Fitting a minibinder to a response regulator receiver domain

A protein surface that mixes oily side chains with acidic ones poses a chemical problem: a binder has to cover the nonpolar groups without cutting the charges off from water or a suitable partner. The site considered here is such a surface, mostly helical, on a response regulator receiver domain-containing protein from an unclassified Mucilaginibacter.

Target sequence, possibly one domain of the protein: METIMVQEADAATLDVVTTALQMEGYRVCSLTDTNENALEMIRRYHPKLVLLDCWLRHHSDKQISHWIKSHFPRLPVIALSSDKQIDQEYHKLGFDGYLKKPFDMEVLYRVTQTYLHRRRKRHPMAEPA

Starting minibinder, 63 residues: MLELIKIRLFELADEEDPEERKRLEREIRALLREVGESNRQIAEQYASILDRAMRRGEARDRA

This is the structural model for those sequences.
């Protein structure tokens, strides 16, 4: 069972995303509002995908995405953002992709499948020999 | 109301009887209509979850 980590400040959005992914058969763990816990949650729960709430005008979230990628370079990190420019800015902020809020749930499913199943498939760190 | 929608969605995911799946779908859509009066975007997102769940059931019914 693959685990997806979701950080999202809006409770209604977090709830609908969690429900959707759980019904798809994923384990979902929530990241708290403290960005410093993100690496510990990744080490503990071993998610295969991370969805992060992102605010372009407040830089607090962009630094955690860079930090995640530096420690887990093959872990896909997707921005959740209502900012109009996320489609232009996400790559510079360290994200592998984005979901522009409000998003259609079919987009959520497609992004999830794309980044979990582009395979390859094995992640290199789990390939001992 | 959202809590009841979620409960019914998980019941639908485990339900194999086509008639009970249709009953659950009707109940969920009625609840979503009420949610949509106050929060259209959230209701549409949960409707997408329901639609996907129904498509899986239809695939099973045709087998």
């Amino acid at each position: 069972m693959e685990t997806i980590m979701v950080q999202e400040a809006d409770a209604a959005t977090l709830d609908v995303v969690t429900t959707a992914l759980q019904m798809e058969g994923y384990r979902v763990c929530s990241l708290t509002d403290t960005n410093e816990n993100a690496l510990e949650m990744i080490r503990r729960y071993h998610p295969k995908l991370v969805l992060l709430d992102c605010w372009l005008r407040h830089h607090s979230d962009k630094q955690i995405s860079h930090w995640i990628k530096s420690h887990f370079p093959r872990l896909p990190v997707i921005a959740l953002s209502s900012d109009k420019q996320i489609d232009q800015e996400y790559h510079k902020l360290g994200f592998d992709g984005y979901l522009k809020k409000p998003f259609d749930m079919e987009v959520l499913y497609r992004v999830t499948q794309t980044y979990l199943h582009r395979r390859r498939k094995r992640h290199p760190m789990a390939e001992p020999a | 109301m959202l809590e009841l929608i979620k409960i019914r969605l998980f019941e639908l995911a485990d339900e194999e009887d086509p008639e009970e799946r249709k009953r659950l779908e009707r109940e969920i859509r009625a609840l979503l209509r009420e949610v949509g009066e106050s929060n259209r975007q959230i209701a549409e997102q949960y409707a997408s979850i329901l639609d996907r769940a129904m498509r899986r059931g239809e695939a099973r019914d045709r087998a």

Every structure and outcome here reflects how a prediction model sees the interface, and none is a laboratory measurement.

The binder meets the target with helices 1 and 3. Each design is made from and compared with the reference, the best design so far, which is initially the starting sequence.

The first design, K6R/F10L/S48D, ranks far lower than the start. In the reference, binder Lys6 forms a salt bridge with target Asp15 and touches Thr19, binder Phe10 lies against target Gln22 and Met23, and binder Ser48 meets target Met105. The variant cannot be placed reliably on the target. A carboxylate beside methionine could be costly, but no single change can be blamed.

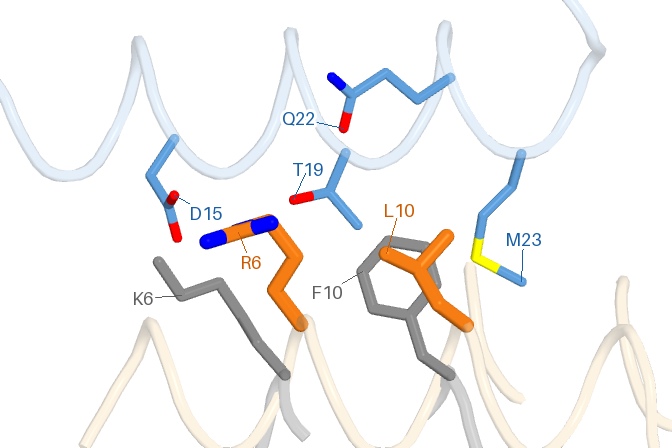
K6R and F10L near target Asp15, Thr19, Gln22 and Met23, with old side chains in gray, new ones in orange and target residues in blue. In every panel, a dashed line is a polar contact in that particular model; the text counts only contacts that most of the models share.

I42V, on helix 3, is predicted to bind more tightly and becomes the reference. Binder Ile42 rests on target Ala12, whereas valine, one carbon smaller, only grazes it. That reduced contact does not explain the gain.

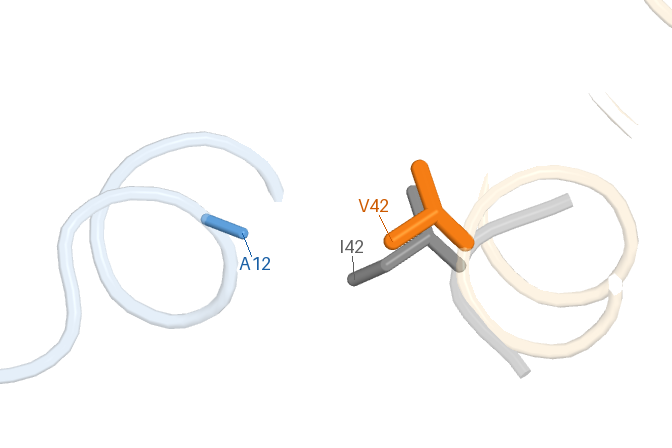
I42V beside target Ala12.

F10W, on helix 1, underperforms in silico and is set aside. Tryptophan lies against target Gln22 and Met23 just as phenylalanine does. The larger ring finds no new partner, and the contacts leave the decline unexplained.

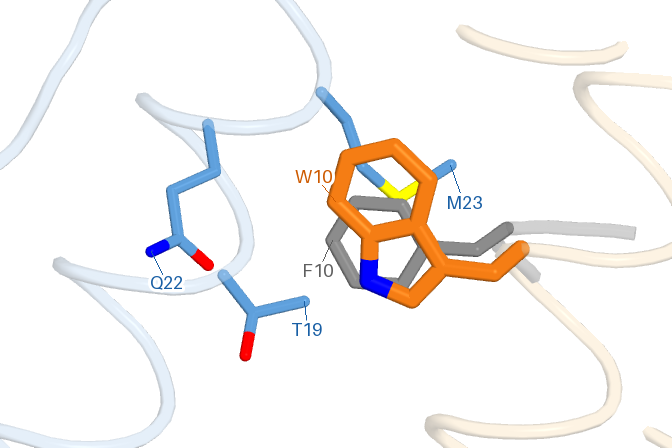
F10W with target Thr19, Gln22 and Met23.

F10W/I49V/R56K is expected to be a weaker binder than the reference. Binder Trp10 keeps the same neighbors, and Lys56 preserves arginine's salt bridge to target Glu24 and its hydrogen bond to the Met23 backbone. On helix 3, binder Ile49 reaches target Ala20, Met23 and Met105, but valine retains only Ala20. The lost packing may matter, although F10W alone already ranks lower.

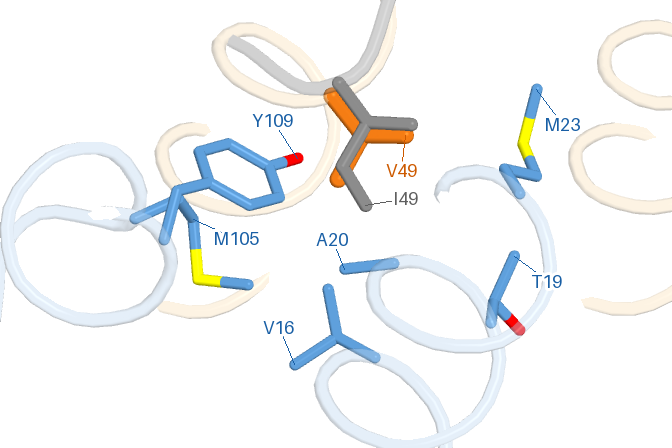
I49V among target Val16, Thr19, Ala20, Met23, Met105 and Tyr109.

F10W/V42L/S48G outperforms the reference in silico, and all three changes are carried forward. Binder Leu42 sits against target Ala12 and Val16, where valine hardly reaches Ala12. Gly48 gives up serine's packing on target Met105 and only brushes that residue and Tyr109, while Trp10 stays on target Gln22 and Met23. Elsewhere, binder Gln41 gains contact with target Pro102, and binder Arg52 loses its salt bridge to target Glu106. Since F10W alone ranks lower, the gain probably involves leucine's longer reach, the glycine, or both.

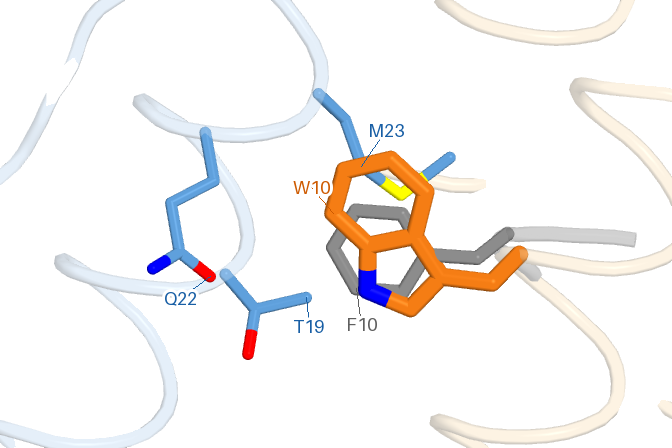
F10W beside target Thr19, Gln22 and Met23.

R52Y, on helix 3, is predicted to bind far more weakly. Binder Arg52 lies along target Glu24 and Tyr109 and pairs its charge with Glu24. Tyrosine touches target Glu106 and Tyr109 but cannot form a salt bridge, a likely cost between two acids. The effects also spread: binder Lys6 loses its packing on target Asp15 and Thr19. Binder Tyr46 gains a hydrogen bond to Thr19, and binder Glu3 no longer sits near the like charge of Asp15, but these evidently do not compensate.

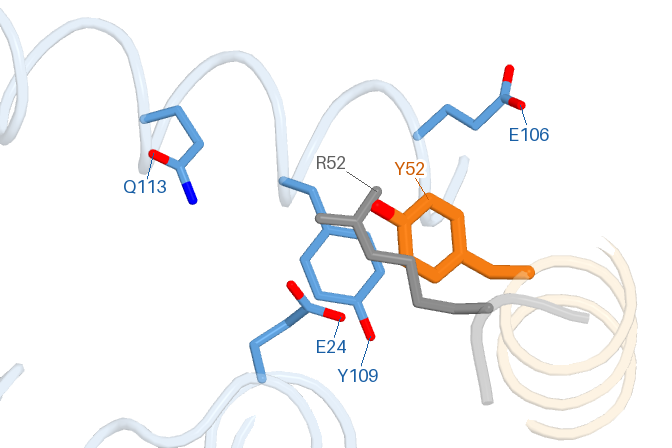
R52Y with target Glu24, Glu106, Tyr109 and Gln113.

I49W is far inferior by the score. In the reference, binder Ile49 nestles among target Thr19, Ala20, Met23 and Met105. With tryptophan, no dependable arrangement of the complex emerges. The indole is plausibly too bulky for a space that isoleucine already fills.

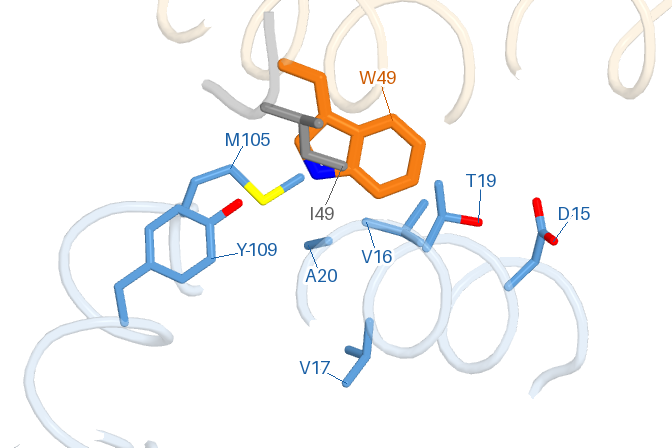
I49W amid target residues including Val16, Thr19, Ala20, Met105 and Tyr109.

R56Y, on helix 3, ranks about level with the reference and is not adopted. Binder Arg56 makes a salt bridge to target Glu24 and a hydrogen bond to the Met23 backbone. Tyrosine instead leans on Glu24 and hydrogen-bonds to it, apparently a fair exchange. The same substitution can thus fare very differently at binder positions 52 and 56, one helical turn apart.

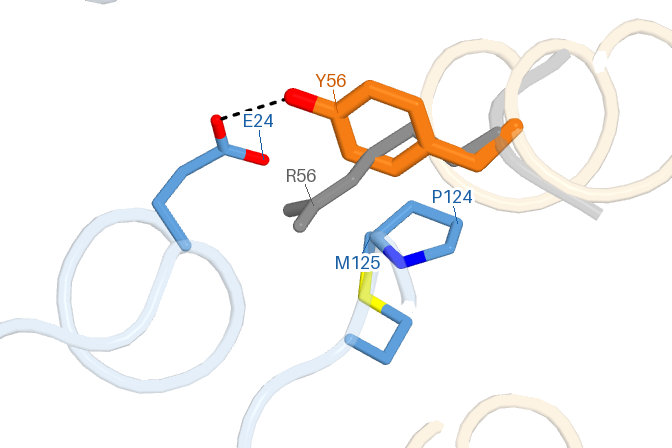
R56Y with target Glu24, Pro124 and Met125, the old binder superimposed on the new pose.

L12A, on helix 1, is expected to be a stronger binder and becomes the reference. Neither leucine nor alanine makes lasting contact with the target here, so the contacts offer no explanation. Alanine favors helices, and an indirect effect on the binder's own fold is possible.

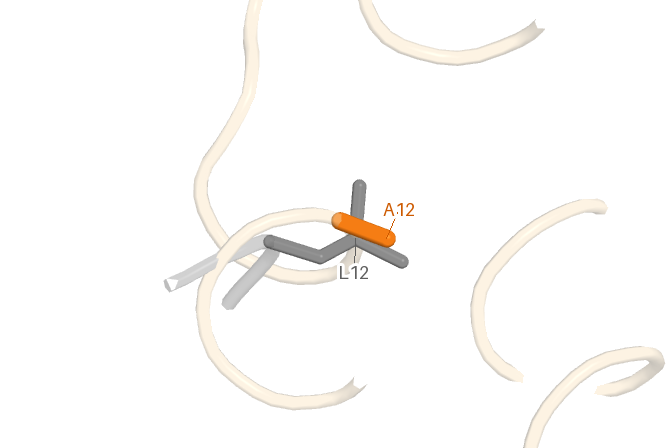
L12A, with no target residue near enough to be drawn.

I49L ranks far lower. Leucine still meets target Thr19, Ala20 and Met105, but loses isoleucine's contact with Met23. The two side chains have the same atoms and differ in where they branch, which suggests that this hollow selects for shape as well as hydrophobicity.

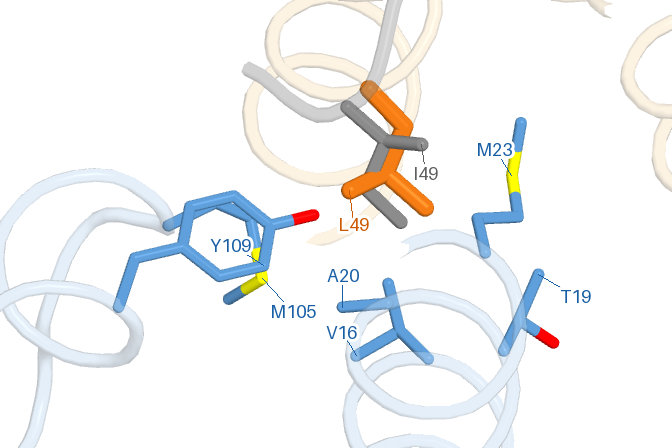
I49L among target Val16, Thr19, Ala20, Met23, Met105 and Tyr109.

R55M, on helix 3, leaves predicted binding about the same, and arginine stays. The salt bridge from binder Arg55 to target Glu106 disappears, and methionine finds no steady partner. This ion pair seems to add little, as often happens when water can solvate both charges.

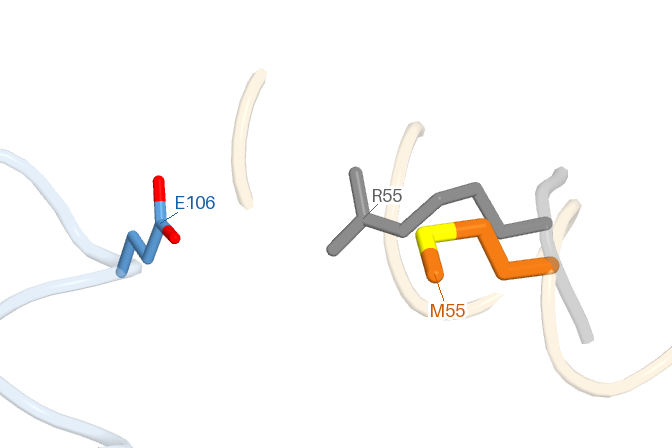
R55M near target Glu106.

Q45I, also on helix 3, underperforms by a wide margin in silico. Binder Gln45 fits against target Val16 and Met105 while hydrogen-bonding to the backbone of Phe103. Isoleucine touches Val16 and Phe103 but loses the hydrogen bond and the Met105 contact, and binder Ile49 slips off target Thr19. Glutamine's amide probably helps position the helix in a way that a hydrocarbon cannot.

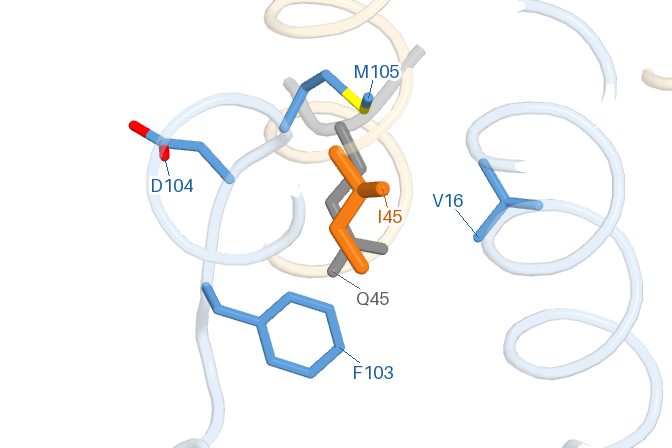
Q45I with target Val16, Phe103, Asp104 and Met105.

L9R, on helix 1, is expected to be a much weaker binder. Binder Leu9 presses against target Met23, whereas the arginine variant has no trustworthy placement from which to read contacts. Bringing a long, charged side chain into a nonpolar contact is a likely cause.

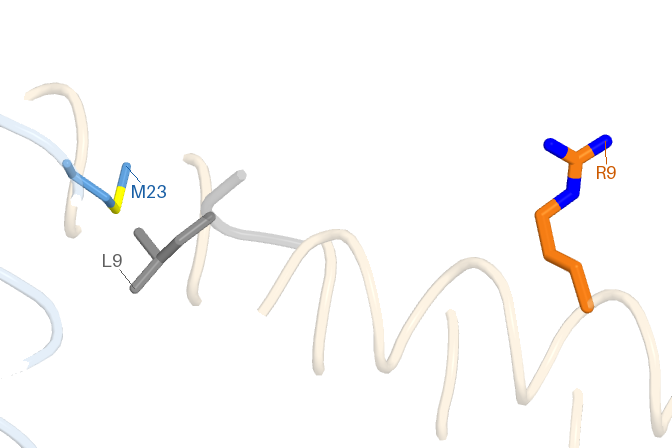
L9R beside target Met23, the variant superimposed on the earlier design's pose.

L9V is inferior by the score, though less severely. Valine keeps leucine's contact with target Met23, so no lost partner accounts for the result. Being shorter and less suited to a helix, it may fit less snugly.

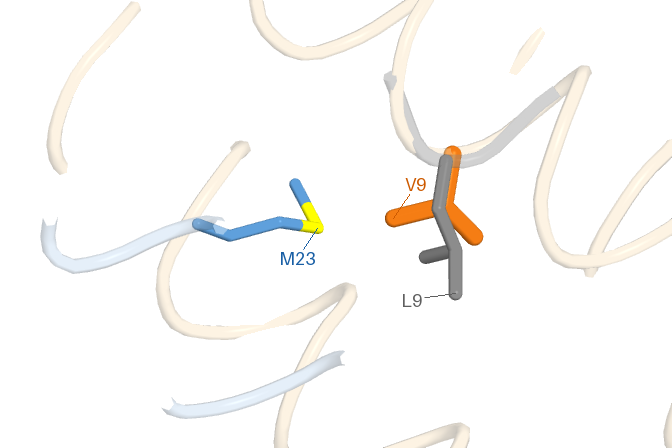
L9V beside target Met23.

K6I/L9V/I49V is predicted to bind much more weakly. Binder Ile6 loses lysine's salt bridge to target Asp15 and only skims Thr19. Val9 still meets target Met23, while Val49 keeps target Ala20, Met23 and Met105 but lets go of Thr19. The drop exceeds that of L9V alone, suggesting a further cost at position 6, position 49 or both.

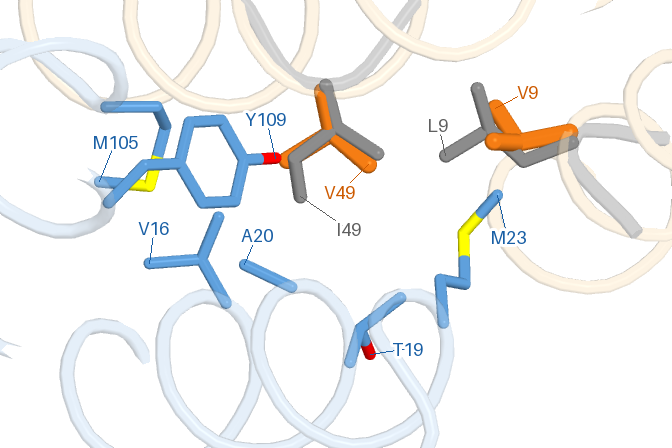
I49V and L9V with target Val16, Thr19, Ala20, Met23, Met105 and Tyr109.

M1P/N39D/G57A ranks about the same as the reference and is not kept. Binder positions 1 and 39 lie in loops and position 57 in helix 3. None holds a contact with the target before or after, which is consistent with the neutral result.

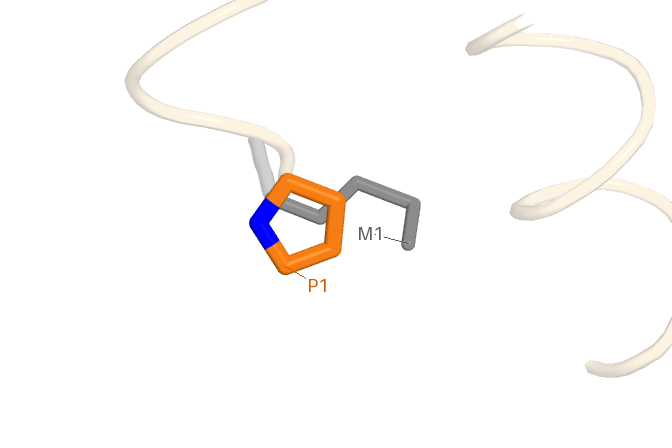
M1P, with no target residue within drawing range.

The best design overall is the reference established by L12A. It differs from the start by F10W/L12A/I42L/S48G, ranks far higher, and has a confidently predicted interface.

Final sequence: MLELIKIRLWEAADEEDPEERKRLEREIRALLREVGESNRQLAEQYAGILDRAMRRGEARDRA

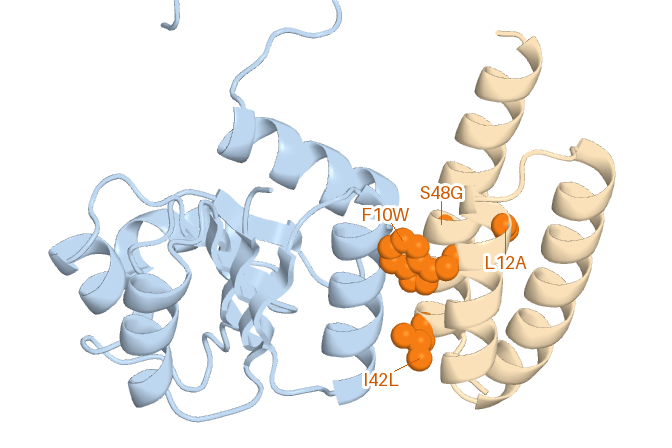
The whole final complex, with the target in pale blue, the binder in pale orange and side chains that differ from the start as orange spheres.

The predictions favor a closely fitted nonpolar center. Binder position 49 prefers isoleucine, set among target Thr19, Ala20, Met23 and Met105, and position 9 prefers leucine against Met23. The best design also places Leu42 on target Ala12 and Val16, Trp10 on target Gln22 and Met23, and glycine at 48, though these are supported only as a group. Away from the interface, alanine is favored over leucine at binder position 12.

Around that center, the predictions favor specific polar partners: binder Gln45 for the backbone of target Phe103, binder Arg52 for target Glu24 and, less certainly, binder Lys6 for target Asp15. Binder Tyr46 also hydrogen-bonds to Asp15, and binder Gln41 rests on target Pro102, but neither is varied. Binder positions 55 and 56 each tolerate the neutral replacement tried. The changes to avoid are extra bulk or different branching at 49, a charged or shorter side chain at 9, and loss of the amide at 45 or the positive charge at 52.